# Side chains at an antibody interface with a bacterial TNase-like protein

The target, a bacterial TNase-like domain-containing protein: MNKRWPLAVLATLLLILPAHTHAKKQYGIATVSKVTSIYDADTFRVNIDGWPAIVGQHVPVRVKGVDAPEIRGKCKTEKHLARVAKQFTVEQLRTAKEIRLTNIERGKYFRLLADVEIDGQLLADKLIKAGIARPYQGGKRETWCY

The starting antibody Fv: VH: QVQLQESGPGLVKPSETLSLTCTVSGFSVTSYINHWVRQAPGKGLEWLGVIARNGDTDYNTPFTSRLTISVDTSKNQFSLKLSSVTAADTAVYYCARFKDGGSDHWGQGTLVTVSS VL: EIVLTQSPDFQSVTPKEKVTITCRASQSVGAGLHWYQQKPDQSPKLLIKHAILLQSGIPSRFSGSGSGTDFTLTINSLEAEDAATYYCQQSFSDPFTFGQGTKLEIK

Here is the predicted structure of the unmutated complex.
Amino acid sequence: MNKRWPLAVLATLLLILPAHTHAKKQYGIATVSKVTSIYDADTFRVNIDGWPAIVGQHVPVRVKGVDAPEIRGKCKTEKHLARVAKQFTVEQLRTAKEIRLTNIERGKYFRLLADVEIDGQLLADKLIKAGIARPYQGGKRETWCY
Amino acid sequence: QVQLQESGPGLVKPSETLSLTCTVSGFSVTSYINHWVRQAPGKGLEWLGVIARNGDTDYNTPFTSRLTISVDTSKNQFSLKLSSVTAADTAVYYCARFKDGGSDHWGQGTLVTVSS
Amino acid sequence: EIVLTQSPDFQSVTPKEKVTITCRASQSVGAGLHWYQQKPDQSPKLLIKHAILLQSGIPSRFSGSGSGTDFTLTINSLEAEDAATYYCQQSFSDPFTFGQGTKLEIK
């Protein structure tokens, strides 16, 4: 409980990198250390080792900017598309070398709403291009049942 | 009524740039991914590339150095430019809308002949 | 790049027969495979998307199956109007690719 992350480690890193003090805004950027579960194409949980453990373990993440079909959808078409989309996200997260969360917003129940970058490319854009999610900025959700 | 229609010159000289425009109606060109597909006479369909609603493009590998796809939102159009054409680029060119994993609407196609 | 290989390239068929066309992917495409019909001098027409989802307005004699690398388009009772060339297309991996086509003719 009284063990702070060593300020000396952070200070040493800052001293090693003074020529790189063009530090980007730390607020709203996090590197994923581990994907711990995947619920569907746009919702999964991660560990963020750079965050305090009480908030950085098994953190729920929703991918910003997309509407994906729901696993528990109303019809067979939506349920099928949801499984297709989930398999796609599993493959993308499994083969990724680096996963970053950017433009992080708070959501319900400690859920993060974030842009998810996989090796420098947005997961949202990958899902939309594959035809298994739609652009979404809030508001009414178009049906997946047709 | 959703409609796509290709337009542009039907004859292009070798080494010049093939330029086509797809005019869409019944939907906004920025609401879907749109793409170009071509078909050489007597041959199969060949995917050329897409333009996503955010303007990002993805091109088929043989065309990455010669192909540009762009969008004009004010005219509800997207366009194709293929530089340095040869006789091998003679084909019917189609534009199409990609919706939820399928190209559900296509233009009628336009034949472009590359000849001296 | 994912290569899609269709079989057969060509088939001459009698009306009311069951027709099966296959599409094999060089690596898994999950269920991201779609089927098109093209009649002479016409644009392609989407029949089935995501392996199994029959499109509105397409006759129920058409069906799709498969996942991963092996996919099938089936026409359960061929009609004369089904004479066309059929293509599979994948959208799982960039770049998108088409199969080489399967031409169906009426005897």
């Amino acid at each position: 409980m009284n063990k702070r992350w060593p300020l000396a480690v952070l200070a040493t890193l800052l001293l090693i990198l003074p020529a790189h003090t063009h530090a980007k805004k730390q607020y709203g950027i996090a590197t994923v250390s581990k994907v711990t579960s995947i619920y569907d194409a746009d919702t999964f949980r991660v560990n963020i080792d750079g965050w305090p453990a009480i908030v950085g373990q098994h953190v729920p993440v929703r991918v910003k900017g997309v509407d994906a079909p729901e696993i528990r959808g109303k019809c067979k078409t939506e349920k099928h598309l949801a499984r297709v989309a989930k398999q796609f996200t599993v493959e993308q997260l499994r083969t990724a070398k680096e996963i970053r969360l950017t433009n992080i917003e708070r959501g319900k129940y400690f859920r993060l709403l974030a842009d998810v970058e996989i090796d420098g490319q947005l997961l949202a854009d990958k899902l939309i291009k594959a035809g298994i999610a739609r652009p979404y900025q809030g508001g009414k959700r178009e049906t997946w049942c047709y | 009524q959703v409609q796509l229609q290709e337009s542009g010159p039907g004859l292009v000289k070798p080494s010049e740039t093939l330029s086509l425009t797809c005019t869409v109606s019944g939907f906004s060109v920025t609401s879907y991914i749109n793409h170009w597909v071509r078909q050489a006479p007597g041959k199969g369909l060949e995917w050329l590339g897409v333009i996503a609603r955010n303007g990002d493009t993805d091109y088929n590998t043989p065309f990455t150095s010669r192909l540009t796809i762009s969008v004009d939102t004010s005219k509800n159009q997207f366009s194709l430019k293929l530089s340095s054409v040869t006789a091998a680029d003679t084909a019917v060119y189609y534009c199409a809308r990609f919706k939820d994993g399928g190209s559900d609407h296509w233009g009628q196609g336009t034949l472009v002949t590359v000849s001296s | 790049e994912i290569v899609l290989t269709q079989s057969p390239d060509f088939q001459s068929v009698t009306p009311k027969e069951k027709v099966t066309i296959t599409c094999r992917a060089s690596q898994s495409v999950g269920a991201g495979l779609h089927w098109y019909q093209q009649k002479p001098d016409q644009s392609p027409k989407l029949l089935i998307k995501h392996a199994i989802l029959l499109q509105s307005g397409i006759p129920s004699r058409f069906s799709g199956s498969g996942s991963g690398t092996d996919f099938t388009l089936t026409i359960n009772s061929l009609e004369a109007e089904d004479a066309a060339t059929y293509y599979c297309q994948q959208s799982f991996s960039d770049p998108f690719t088409f199969g080489q086509g399967t031409k169906l003719e009426i005897k």

The site includes a helical stretch of the target from Thr77 to Glu91, another from Asp125 to Ala130, and loop residues such as Gly131, Ile132, Arg134, Pro135 and Trp144. Binder residues always carry VH or VL, and all others belong to the target. Numbering is sequential along each chain.

Every structure here is computed, and every statement about binding is inferred from those models without measurement. Each mutant is built on and compared with the working design, the best so far.

## 1. VH Asp56Asn

Q: In which direction does VH Asp56Asn push predicted binding?

A: Nowhere; it stays about level. VH Asp56 in CDR-H2 lies near Asp125, another negative charge. The neutral amide removes that pairing but makes no lasting contact. Relieving the repulsion is apparently not enough, and the aspartate stays.

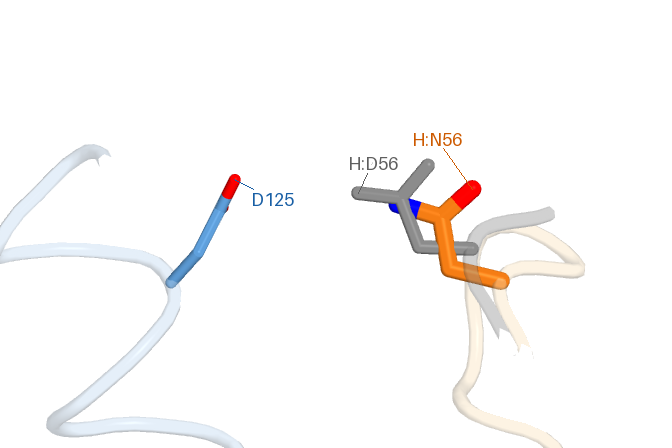
VH Asp56Asn near Asp125, with the old side chain in gray, the new one in orange and the target in blue. In every panel, a dashed line is a polar contact in that particular model; the text counts only contacts that most of the models share.

## 2. VL Gly30Leu

Q: Does VL Gly30Leu impair predicted binding?

A: No, it improves it. The glycine in CDR-L1 has no regular contact with the target, whereas leucine rests against Gln87 and Phe88. Covering an aromatic ring with a nonpolar side chain probably supplies the gain. The replacement joins the working design.

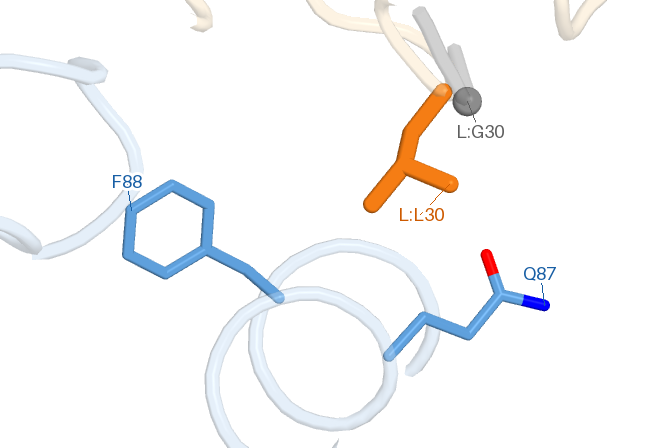
VL Gly30Leu with the target's Gln87 and Phe88.

## 3. VL Gly32Ile

Q: Is modelled binding impaired by VL Gly32Ile?

A: Not at all; it is greatly enhanced. This CDR-L1 glycine also lacks a steady partner, but isoleucine reaches Val84, Phe88, Ala130 and Ile132. Its branched hydrocarbon seems to fill a hydrophobic patch where the two helical stretches meet. It is carried forward.

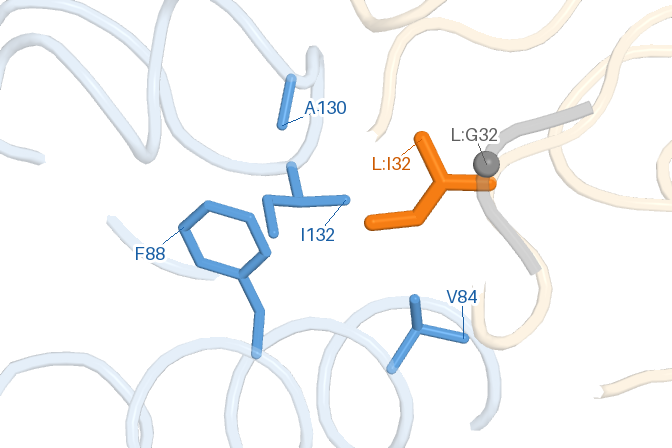
VL Gly32Ile with the target's Val84, Phe88, Ala130 and Ile132.

## 4. VH Asp56Lys

Q: Is VH Asp56Lys predicted to strengthen or weaken binding?

A: Neither; predicted binding stays about the same. Reversing the charge offers Asp125 a positive partner, yet the lysine only grazes it. A long, flexible side chain may gain little unless it settles into a salt bridge. The working design is unchanged.

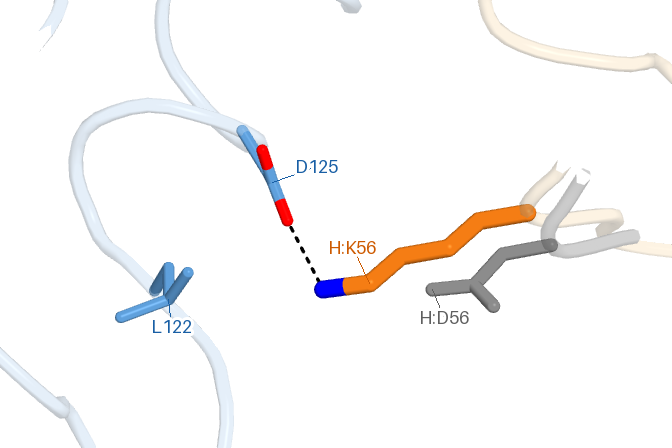
VH Asp56Lys with the target's Leu122 and Asp125.

## 5. VH Ile33Asp

Q: Up, down or flat: how does VH Ile33Asp affect computed binding?

A: Flat. VH Ile33 in CDR-H1 lies against Ile128 and Lys129. Aspartate hardly reaches either and forms no salt bridge with Lys129. The lost packing seems to be worth little, and with nothing gained, isoleucine remains.

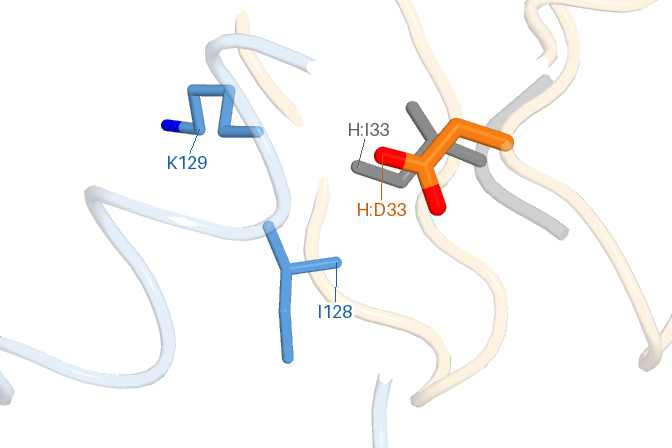
VH Ile33Asp with the target's Ile128 and Lys129.

## 6. VL Asp94Gln

Q: Which way does VL Asp94Gln move predicted binding?

A: Neither way, to speak of. VL Asp94 in CDR-L3 forms a salt bridge with Lys129. Glutamine merely brushes that residue, and VL Phe96 loses its contact with it too. Perhaps the ion pair earns little beyond the cost of displacing water. The mutant is set aside.

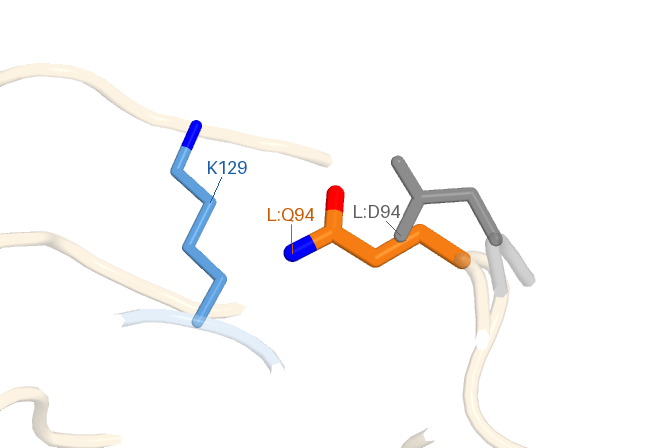
VL Asp94Gln with the target's Lys129.

## 7. VH Ile33Asn

Q: Does VH Ile33Asn impair modelled binding?

A: No; it is left essentially intact. Like aspartate, asparagine only skims Ile128 and Lys129, while VH Phe98 and VL Ser91 gain packing against Ala130. The position again appears tolerant of a small polar residue, but the working design stands.

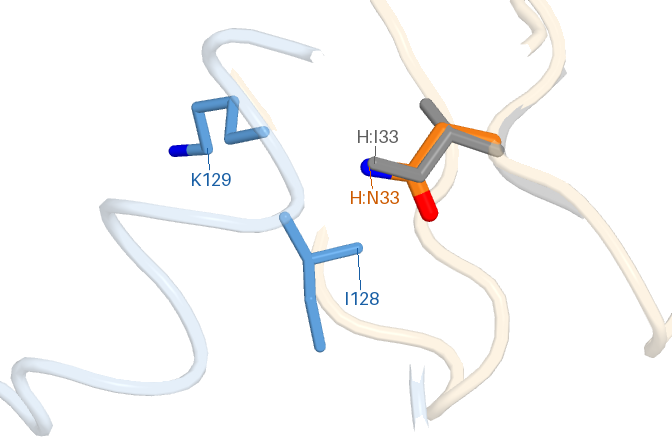
VH Ile33Asn with the target's Ile128 and Lys129.

## 8. VL Leu30Arg

Q: Is predicted binding impaired by VL Leu30Arg?

A: Yes, severely. Arginine still lies along Gln87 and adds a salt bridge with Glu91, but it gives up Phe88. This suggests that nonpolar cover for the ring matters much more here than an extra charge pair. Leucine is retained.

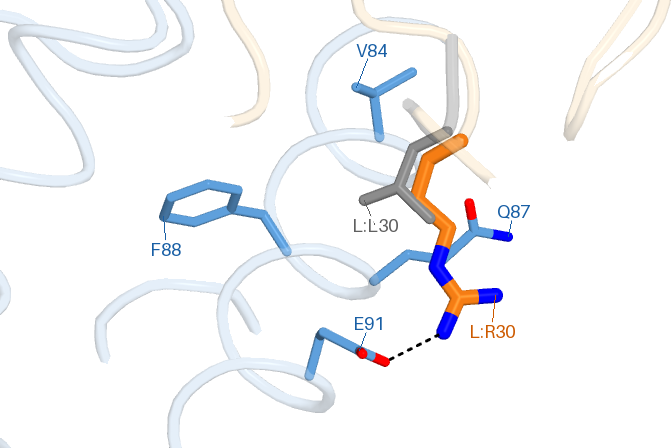
VL Leu30Arg with the target's Val84, Gln87, Phe88 and Glu91.

## 9. VH Phe98Tyr/VL His50Ser/VL Asp94Phe

Q: Is VH Phe98Tyr/VL His50Ser/VL Asp94Phe predicted to strengthen or weaken binding?

A: It is predicted to weaken it. In CDR-L2, VL His50 leans on Leu81 and hydrogen-bonds to the Gly131 backbone. The shorter serine loses both, though it keeps a backbone hydrogen bond to His80 and adds one from its side chain.

In CDR-H3, VH Tyr98 turns glancing contacts into packing against Lys129 and a hydrogen bond to the Ala130 backbone. VL Phe94 trades the Lys129 salt bridge for packing, and VL Phe96 loses touch with Lys129. Removing the histidine is a plausible cause, but no mutant isolates it. None of these replacements is kept.

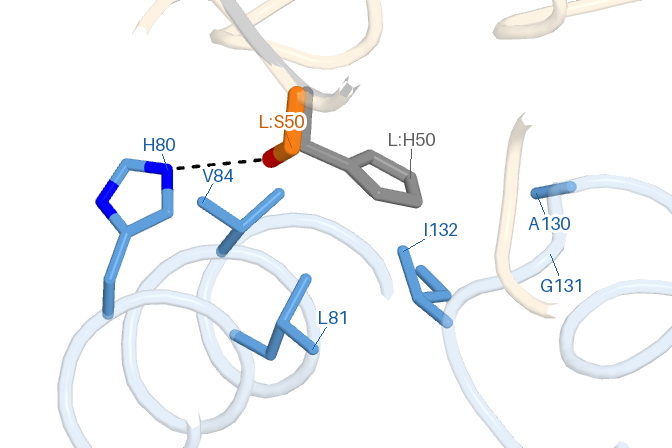
VL His50Ser with the target's His80, Leu81, Val84, Ala130, Gly131 and Ile132.

## 10. VL Phe96Trp

Q: Up, down or flat: what does VL Phe96Trp do to expected binding?

A: Flat. Either ring at this CDR-L3 position sits against Lys129, and the mutant adds packing between VH Phe98 and Gly131. Phenylalanine seems to offer enough surface already, and it stays.

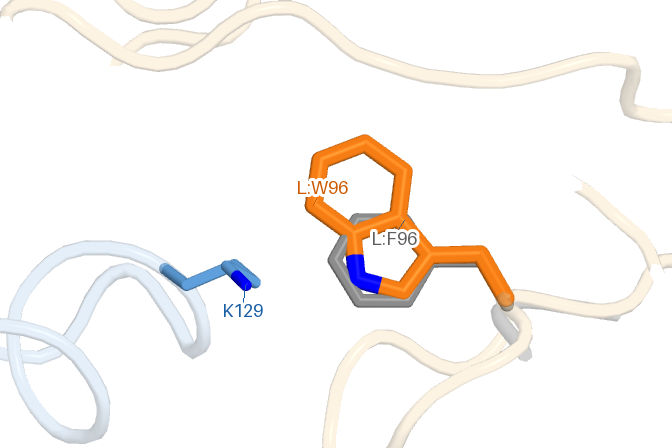
VL Phe96Trp with the target's Lys129.

## 11. VH Asn54His

Q: In which direction does VH Asn54His push computed binding?

A: Nowhere in particular. Neither side chain at this CDR-H2 position engages the target consistently, which probably explains the indifference. The working design keeps asparagine.

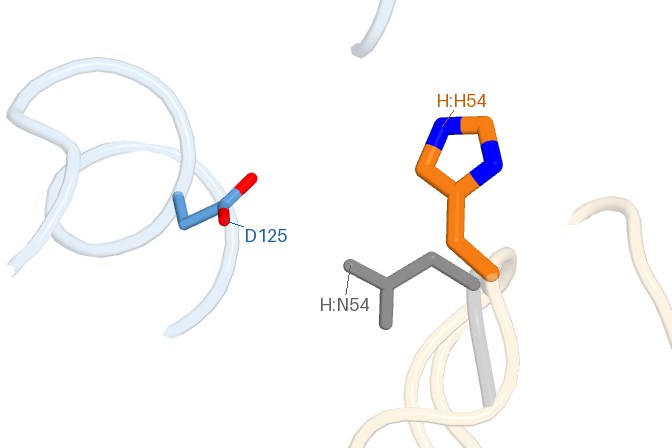
VH Asn54His with the target's Asp125.

## 12. VH Ile33Leu

Q: Does VH Ile33Leu impair predicted binding?

A: No; it holds about steady. Leucine maintains contact with Lys129 but lets go of Ile128. With acidic, amide and hydrophobic side chains all faring alike, this position appears to contribute little. The replacement is not adopted.

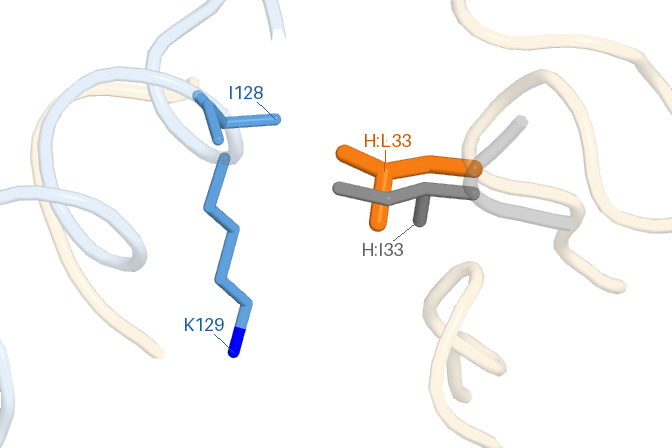
VH Ile33Leu with the target's Ile128 and Lys129.

## 13. VL Ile32Val/VL Ile52Ala/VL Leu53Thr

Q: Is modelled binding impaired by VL Ile32Val/VL Ile52Ala/VL Leu53Thr?

A: Yes, and by a wide margin. VL Val32 keeps Ala130 but loses Val84, Phe88 and Ile132. In CDR-L2, VL Ala52 no longer reaches His80, and VL Thr53 retains Thr77 while losing His80 and Leu81. VL Ser91 gains packing against Ala130.

The shorter side chains probably leave too much of this surface uncovered, although the loss cannot be divided among them. The working design keeps the larger residues.

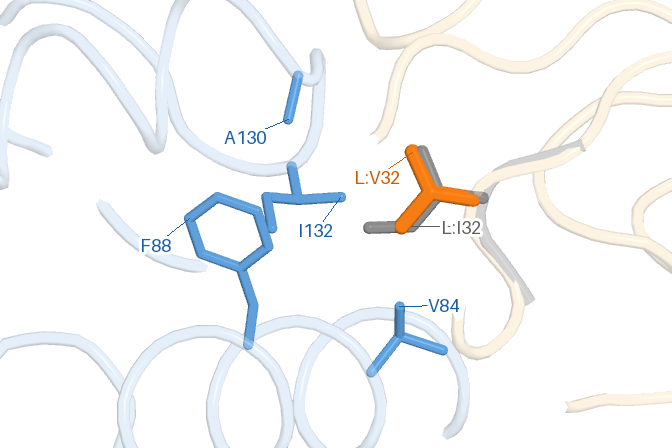
VL Ile32Val with the target's Val84, Phe88, Ala130 and Ile132.

## 14. VH Ile33Asn/VH Arg53Tyr/VH Asp56Lys

Q: Is VH Ile33Asn/VH Arg53Tyr/VH Asp56Lys predicted to strengthen or weaken binding?

A: It is predicted to strengthen it. In CDR-H2, VH Arg53 rests only on Pro135. Tyrosine keeps that contact, adds Ile128 and hydrogen-bonds to Asp125. VH Lys56 now forms a salt bridge with Asp125, and the unchanged VH Asn54 gains a hydrogen bond to it. VH Asn33 makes only faint contact with Ile128 and Lys129, while VH Phe98 settles against Ala130 and Gly131.

VH Ile33Asn and VH Asp56Lys each make little difference alone, which points to the tyrosine or to cooperation among the replacements. The tyrosine is never tested alone, so either reading is possible. All three enter the working design.

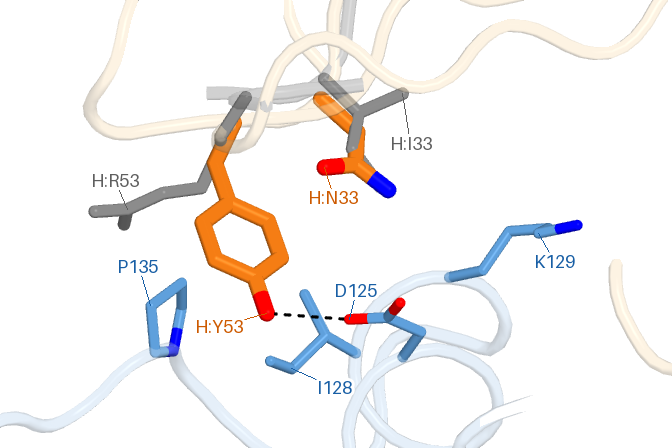
VH Arg53Tyr and VH Ile33Asn with the target's Asp125, Ile128, Lys129 and Pro135.

## 15. VH Asp58Glu

Q: Up, down or flat: how does VH Asp58Glu affect predicted binding?

A: Flat. In the working design, VH Asp58 in CDR-H2 forms a salt bridge with Lys129, and the longer glutamate preserves it. VL Ala31 gains packing against Val84, and VL Asp94 against Lys129, without evident benefit. Either acid seems adequate, and aspartate stays.

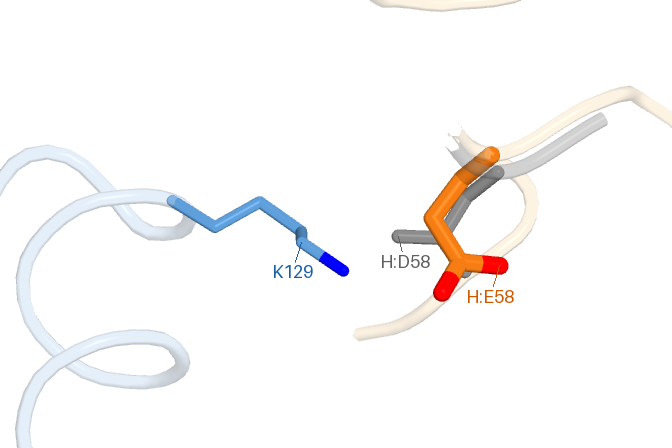
VH Asp58Glu with the target's Lys129.

## What this target wants from a binder

The best design overall is mutant 14: VH: QVQLQESGPGLVKPSETLSLTCTVSGFSVTSYNNHWVRQAPGKGLEWLGVIAYNGKTDYNTPFTSRLTISVDTSKNQFSLKLSSVTAADTAVYYCARFKDGGSDHWGQGTLVTVSS VL: EIVLTQSPDFQSVTPKEKVTITCRASQSVLAILHWYQQKPDQSPKLLIKHAILLQSGIPSRFSGSGSGTDFTLTINSLEAEDAATYYCQQSFSDPFTFGQGTKLEIK

It carries VH Ile33Asn/VH Arg53Tyr/VH Asp56Lys/VL Gly30Leu/VL Gly32Ile. Its interface is confidently modelled, and its predicted binding is far better than that of the start.

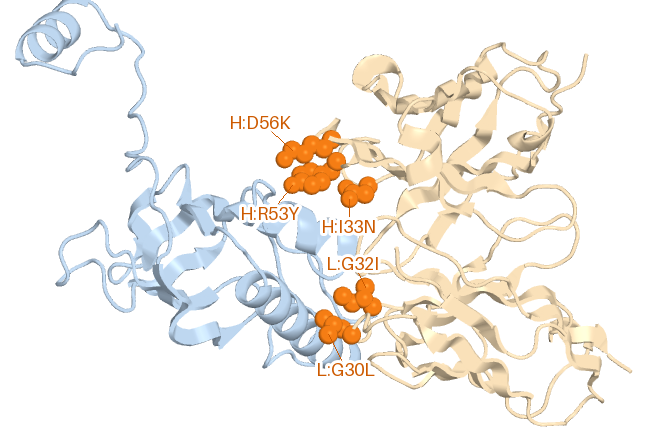
The whole final complex, with the target in pale blue, the binder in pale orange and side chains that differ from the start as orange spheres.

The predictions most clearly favor hydrophobic cover around Val84, Phe88 and Ala130, supplied by VL Ile32 and VL Leu30. As groups, they also favor keeping VL His50, VL Ile52 and VL Leu53 around His80 and Leu81, and surrounding Asp125 with hydrogen-bond donors and positive charge from VH Tyr53, VH Asn54 and VH Lys56.

In CDR-H3, VH Asp100 pairs with Arg134 and lies against Trp144, and VH Gly101 bonds backbone to backbone with Gly131, though neither is tested by replacement. Positions around Lys129, namely VH 33, VH 58, VL 94 and VL 96, tolerate the single replacements tried without improving.

The predictions argue against glycine at VL 30 or VL 32, against trading the Phe88 contact for a salt bridge, and against shortening several of the hydrophobic VL side chains at once.